Designing a minibinder against Skp

The target was the periplasmic chaperone Skp from Acidobacteriaceae.

Target sequence: MRARTLLSFFALSCLATGAQQPTATPAIATISFNTAVLQTGEAQRDLGALEKKFAPRQTALKALNDEIESLRKQLSANPDKLTDTEKQLRAATLDRKEKQLQREEEDFRNDSQTEAQQVFQRVAQKVYGVLQEYARQHHYTAVIERGLETAPAVWYTAANVDITGDVIKSYDTQSSTLPSAPTSAKTPSAPK

Starting binder sequence: SKEEQRAIRLALFLIFYRRALKDFEKKMKEAEESGDGTPETKRRLLREFKRDARELYEFFMGPD

A model of the two together, with the target as the first chain:
Amino acid sequence: MRARTLLSFFALSCLATGAQQPTATPAIATISFNTAVLQTGEAQRDLGALEKKFAPRQTALKALNDEIESLRKQLSANPDKLTDTEKQLRAATLDRKEKQLQREEEDFRNDSQTEAQQVFQRVAQKVYGVLQEYARQHHYTAVIERGLETAPAVWYTAANVDITGDVIKSYDTQSSTLPSAPTSAKTPSAPK
Amino acid sequence: SKEEQRAIRLALFLIFYRRALKDFEKKMKEAEESGDGTPETKRRLLREFKRDARELYEFFMGPD
Repeated sequence: MRARTLLSFFALSCLATGAQQPTATPAIATISFNTAVLQTGEAQRDLGALEKKFAPRQTALKALNDEIESLRKQLSANPDKLTDTEKQLRAATLDRKEKQLQREEEDFRNDSQTEAQQVFQRVAQKVYGVLQEYARQHHYTAVIERGLETAPAVWYTAANVDITGDVIKSYDTQSSTLPSAPTSAKTPSAPK
Repeated sequence: SKEEQRAIRLALFLIFYRRALKDFEKKMKEAEESGDGTPETKRRLLREFKRDARELYEFFMGPD
């Protein structure tokens, strides 16, 4: 007890010394995950391709809308210049075109949102993997979603804990090296 | 989720907005090169772009 207690007292001194050093504080990062996914170069390129795909439909919708506005103007501007039959024909045409525009706008919105959601889901799976590796390499104990400005999940952080930009950069660096690295490897060195 | 859907709609708006912006910049450059770059022409082009951008925002982000 006496001599061994003195050695235990040295062990307690080591514990006291450990208490003087700040223990490693859990490193917490925050991310805006949806923003990170959608601002990747891959997501931006794929969304850009969608815009090009849908551009002809957007142009057609604008032309149809312009046609409708022209018909409205004709019906309101000079009512005395048109017979009752002519007014009825133009009103029927206007009604048909307005219903067509409504259908085609809804179809366009739904189709574009469906395809953009597919882009998001495809890229999000890969960004999640990059986020996990990034957090491990930088010794974060947790990465917390920031939420929307209108519905924040995080009310306060110190400066420089938001890793959204760093994750985007990390993702884009990996994807930009696609053909260049011998260690992109699974393709050239994995004969199956 | 509603947050994911809103983010996707915003991304669509921004991609079409960038095209509208490029088209506006092209029209401004063409007006300058053709000698049609009067202040009145530039104001009209800006007004048309602002209207187009507002309509895009309402189309993708509006409650419709």

Every structure and binding outcome here was predicted by computation, and none was measured in an experiment.

1. We began with E4T, in the binder's first helix, where the glutamate lay against target F120. Predicted affinity went up, and this variant became the baseline. The threonine kept the F120 contact and also nestled against target N34, forming a hydrogen bond. Its short, branched side chain probably suited a spot with both an aromatic ring and a polar amide.

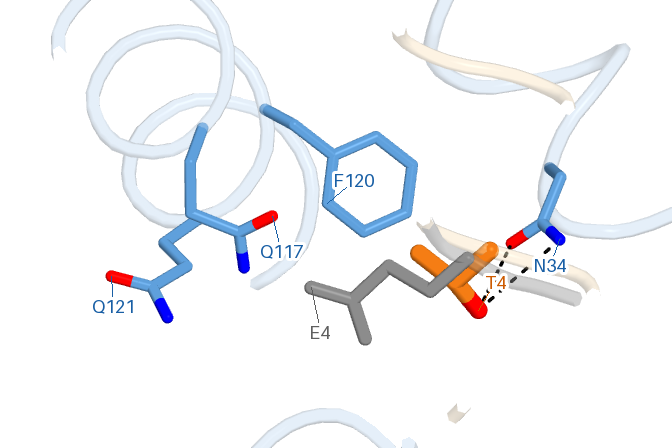
E4T beside target N34, Q117, F120 and Q121, with the old side chain gray, the new one orange and target residues blue. In every panel, a dashed line is a polar contact in that particular model; a bond that most other predictions lack is treated as absent in the text.

2. Next came Q5S, L12Q and I15E, all in the first helix. Q5 had hydrogen-bonded to target Q117, L12 had rested on target S112, Q113 and A116, and I15 on target L47 and E51. Predicted affinity declined sharply, and the baseline stayed. The variant could not be placed reliably, so its contacts were unknown. Plausibly, it suffered from making two hydrophobic contacts polar and putting a negative charge near target E51.

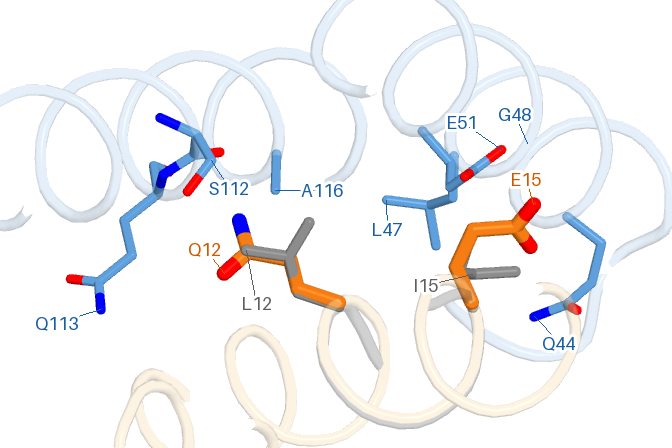
I15E and L12Q, overlaid on the earlier pose, with target Q44, L47, E51, S112, Q113 and A116.

3. R9Q and L12T, in the first helix, came with L56D in the second. R9 had leaned on target Q113, L12 had covered target S112, Q113 and A116, and L56 had grazed target Q58. The variant was predicted to lower affinity and was set aside. Q9 and T12 only brushed target Q113 and A116, respectively, while D56 gained a hydrogen bond to target Q58 and a salt bridge to target K62. Those polar gains apparently could not repay the thinner packing.

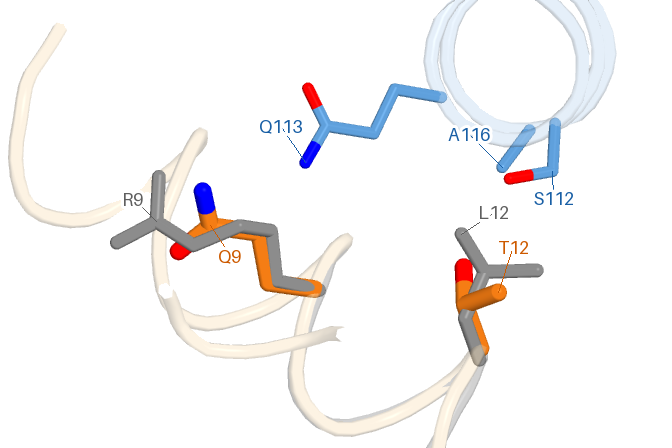
L12T and R9Q with target S112, Q113 and A116.

4. E3I, Q5R and F16H changed the first helix, where E3 had touched target L148, Q5 had bonded to target Q117, and F16 had sat among target E51, Q58 and F108. Against the baseline, this variant lost on predicted binding and was dropped. I3 still met L148, but R5 found no steady partner. H16 kept target E51 and hydrogen-bonded to Q58, yet lost F108. Giving up that aromatic contact may have mattered, although no change was tested alone.

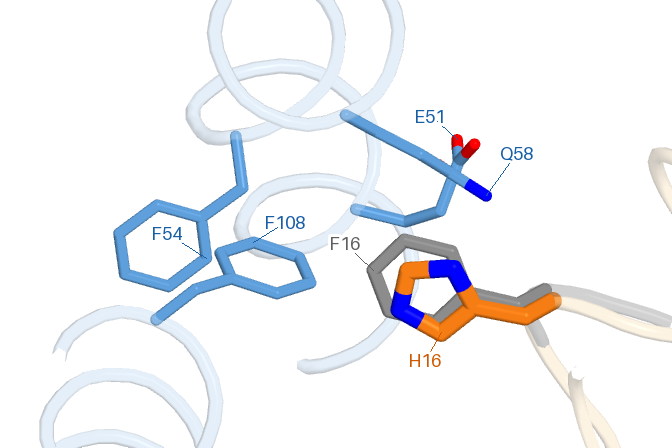
F16H with target E51, F54, Q58 and F108.

5. This variant combined R9Q, A11Y and F59L. R9 had contacted target Q113, and A11 target L38. F59, in the second helix, had lain across target E105, F108 and R109, with a backbone hydrogen bond to R109. The resulting binder was predicted to grip about as firmly as the baseline, which stayed. Y11 added target L47, and L59 kept the backbone bond while trading R109 packing for target L61. Q9 loosened from Q113, and contacts elsewhere came and went, so gains and losses may have cancelled.

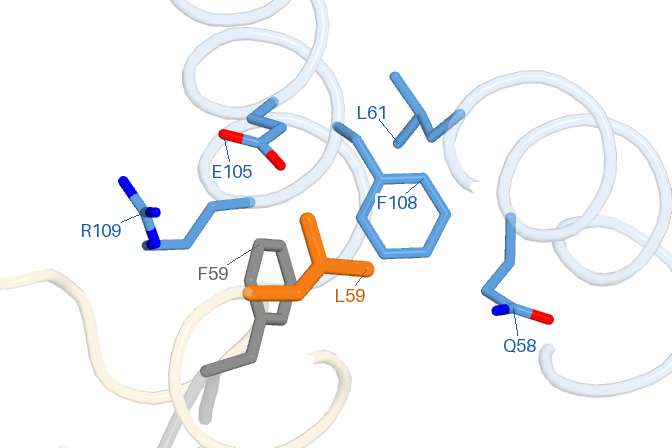
F59L with target Q58, L61, E105, F108 and R109.

6. F60Y added a hydroxyl to a second-helix ring that had only skimmed target F108, S112 and Q113. With this change, predicted engagement was preserved, and the baseline stood. The tyrosine hydrogen-bonded to target S112 and pressed against R109 and Q113, while binder F16 reached target F54. Binder F59, however, lost its backbone bond to R109, perhaps offsetting those gains.

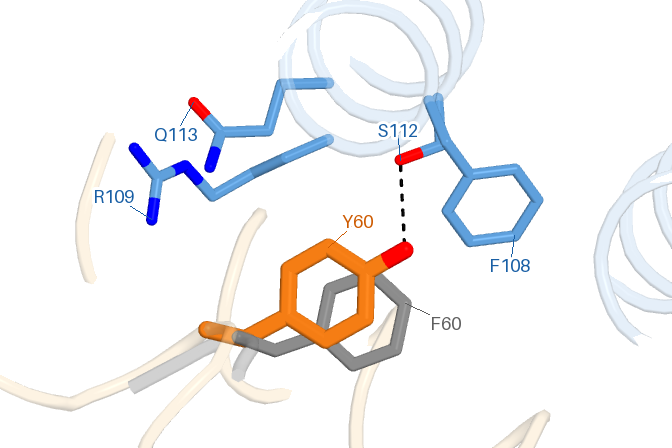
F60Y with target F108, R109, S112 and Q113.

7. F59I replaced the neighbouring ring, which had spanned target E105, F108 and R109. Predicted affinity rose, and F59I joined E4T in the baseline. The isoleucine touched the same residues, without the backbone bond to R109. Elsewhere, binder F16 reached target F54, and binder R51 formed salt bridges with target D66 and E69. The smaller, branched side chain may have let the helix settle more favorably. Leucine had brought no net gain here, but it had come with other changes.

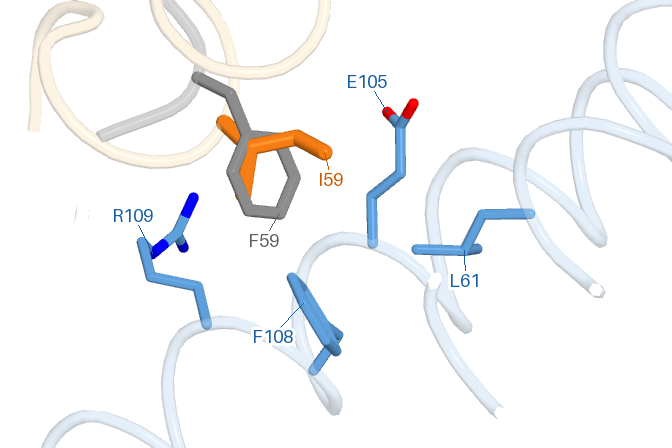
F59I with target L61, E105, F108 and R109.

8. Back in the first helix came Q5E, F16I and R18I. Q5 had lightly touched target Q113, F16 had nestled among target E51, F54, Q58 and F108, and R18 had hydrogen-bonded to target Q44. Computed affinity fell steeply, and the changes were discarded. No dependable bound arrangement emerged. Removing the well-surrounded ring was a plausible cause, though the other changes could also have contributed.

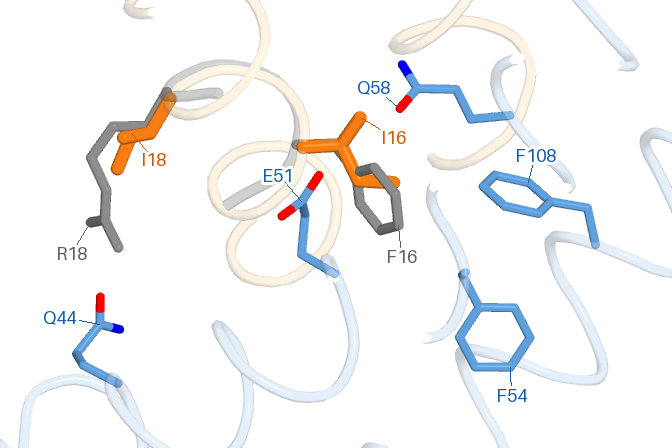
F16I and R18I, overlaid on the earlier pose, with target Q44, E51, F54, Q58 and F108.

9. F60Y returned, now beside binder I59, with the old ring resting on target F108 and R109. The prediction classed it as affinity-preserving, and it was not kept. The tyrosine retained both contacts and again hydrogen-bonded to target S112. That bond seemed to be worth little, perhaps because it merely replaced bonds to water.

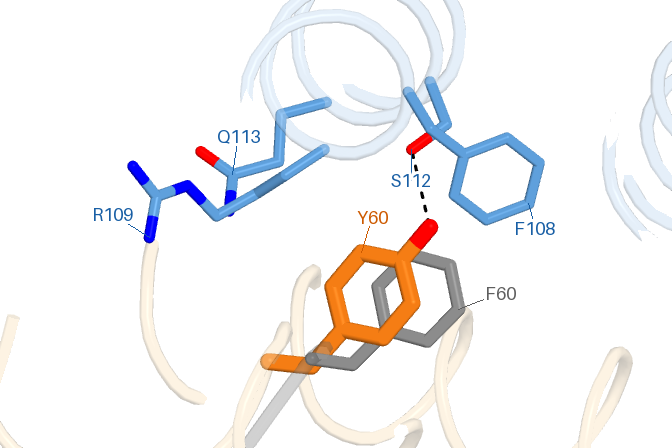
F60Y with target F108, R109, S112 and Q113.

10. Q5M, R19K and F60N spanned both helices. Q5 had grazed target Q113, R19 had formed a salt bridge with target E51, and F60 had met target F108 and R109. The variant roughly tied on predicted binding, leaving the baseline in place. M5 lay against target Q117, K19 touched E51 without the bridge, and N60 made only faint contact. Meanwhile, binder G62 and P63 made backbone hydrogen bonds to target R109, and binder D64 formed a salt bridge with it, possibly compensating.

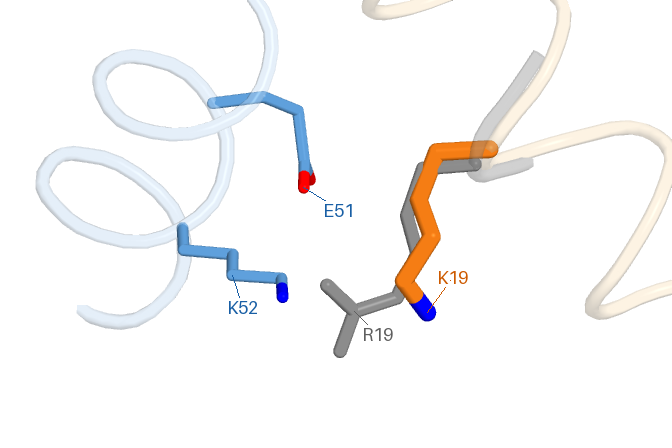
R19K with target E51 and K52.

11. Q5M then appeared with the second-helix changes D52E and F60D. Q5 had brushed target Q113, D52 had held target K62 in a salt bridge, and F60 had leaned on target F108 and R109. This binder was predicted to grip far less firmly and was dropped. M5 again met target Q117, E52 hydrogen-bonded to target Q58 instead of pairing with K62, and D60 had no lasting contact. Binder R51 left target D66 and E69 for E105, suggesting that the second helix had shifted. Since the variant with N60 had tied, losing the ring seemed an incomplete explanation.

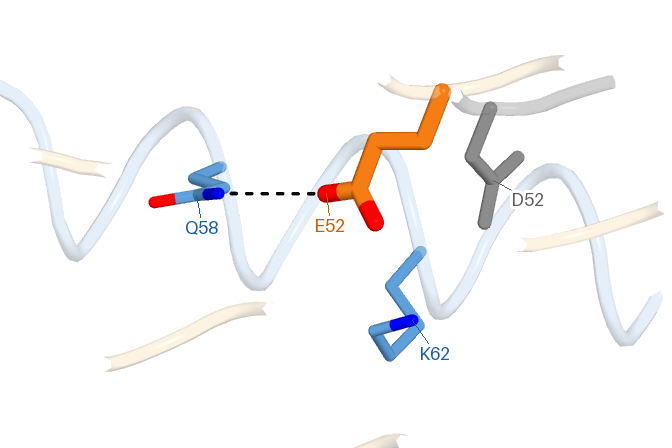
D52E with target Q58 and K62, the old binder overlaid on the new pose.

12. T4E, F16Y and D52Q came together. T4 had engaged target N34 and F120, F16 target E51, F54, Q58 and F108, and D52 target K62. With these changes, modelled engagement was impaired, so the baseline held. E4 exchanged N34 for hydrogen bonds to target Q117 and Q121, Y16 lost F54, and the neutral Q52 lost the salt bridge. Any of these could have hurt, and the first variant had already favored threonine over glutamate at position 4.

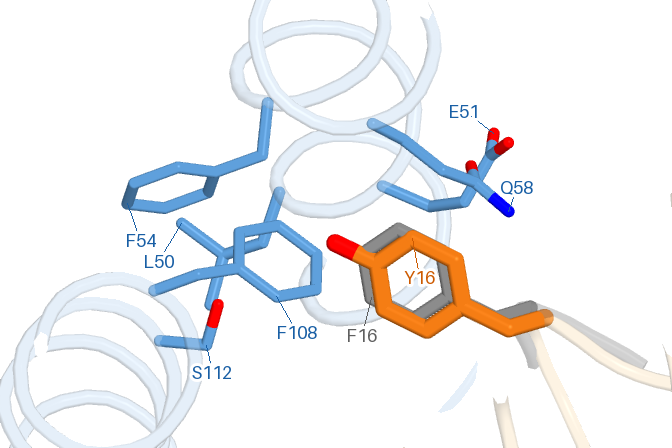
F16Y with target L50, E51, F54, Q58, F108 and S112.

13. E3A and A20L, in the first helix, accompanied E55R in the second. E3 had touched target L148 while close to the like-charged target E145, A20 had lacked a steady partner, and E55 had hydrogen-bonded to target N65. Predicted affinity went up, and all three changes entered the baseline. A3 kept L148 without the repulsion, L20 grazed target Q58, and R55 lay along target L101 and E105, forming a salt bridge with the latter. Binder F16 and R19 also gained contacts. Better charge matching was a likely reason, though no single change could take the credit.

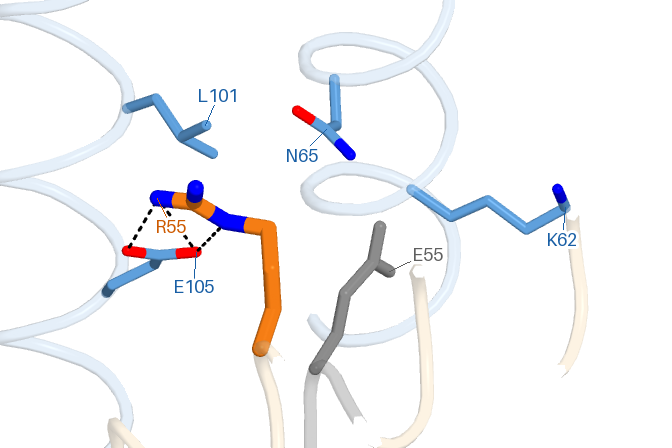
E55R with target K62, N65, L101 and E105.

14. I15L altered a first-helix residue that had rested on target L47 and E51. Predicted affinity held steady, and the baseline kept isoleucine. Leucine reached the same partners, suggesting that this spot accepted either hydrophobic shape.

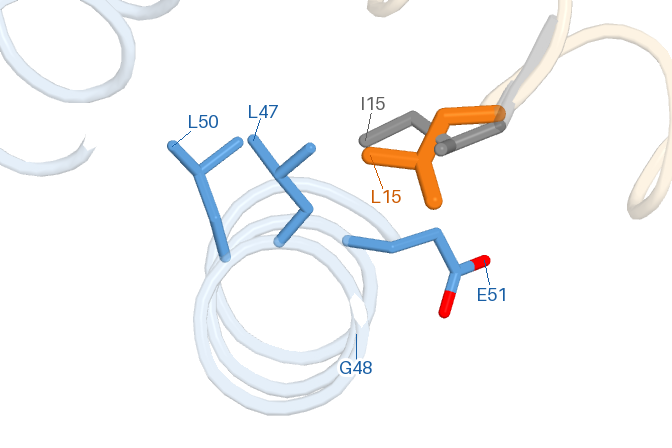
I15L with target L47, G48, L50 and E51.

15. R43A removed a second-helix arginine that had made no persistent contact with the target. The variant was predicted to preserve affinity and was not adopted. The alanine made no steady contact either, so the position probably contributed little to the interface.

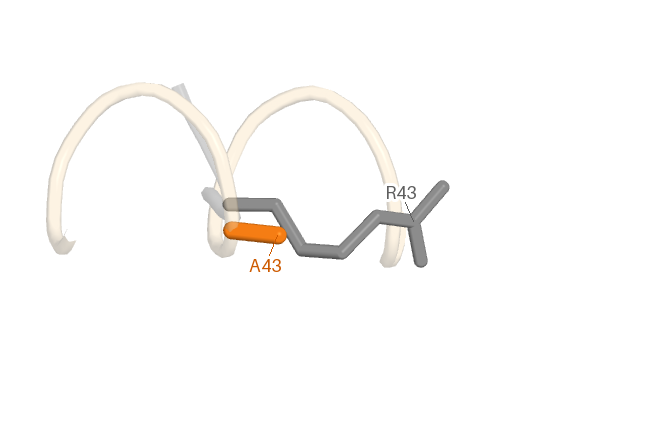
R43A, with no target residue near enough to be drawn.

The best design was therefore variant 13, carrying E3A, E4T, A20L, E55R and F59I. Its predicted binding was far better than that of the starting design, and its interface was modelled with confidence.

Final binder sequence: SKATQRAIRLALFLIFYRRLLKDFEKKMKEAEESGDGTPETKRRLLREFKRDARRLYEIFMGPD

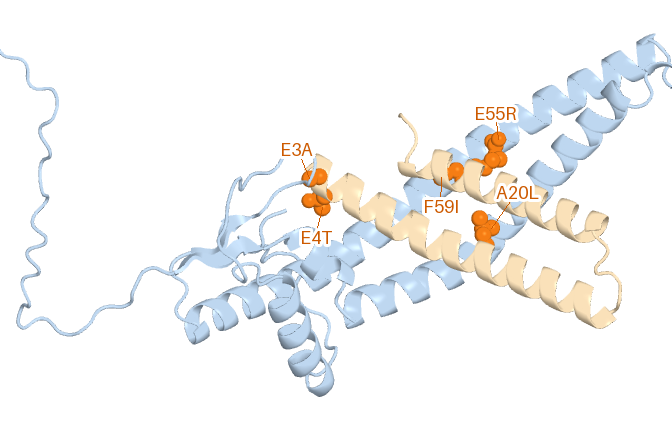
The whole final complex, with the target pale blue, the binder pale orange and side chains that differ from the start as orange spheres.

So what did Skp want from a binder? The predictions favored a hydrophobic face on the first helix, with I8 and L12 around target A116, A11 on target L38, isoleucine or leucine at 15 on target L47, and phenylalanine at 16 against target F54 and F108. Near the helix's start, they favored threonine at 4, reaching target N34 and F120. On the second helix, they preferred isoleucine to phenylalanine at 59, while either phenylalanine or tyrosine served at 60.

Around that core, the favored design matched charges: binder R19 with target E51, binder R51 with target D66, binder D52 with target K62 and binder R55 with target E105, plus an uncharged residue at 3. The predictions disfavored variants that made binder 12 or 15 polar, replaced F16 or D52, or put aspartate at 60, although each of those warnings came from changes made in combination. An extra hydrogen bond was no guarantee of better predicted binding, least of all when packing was lost along the way.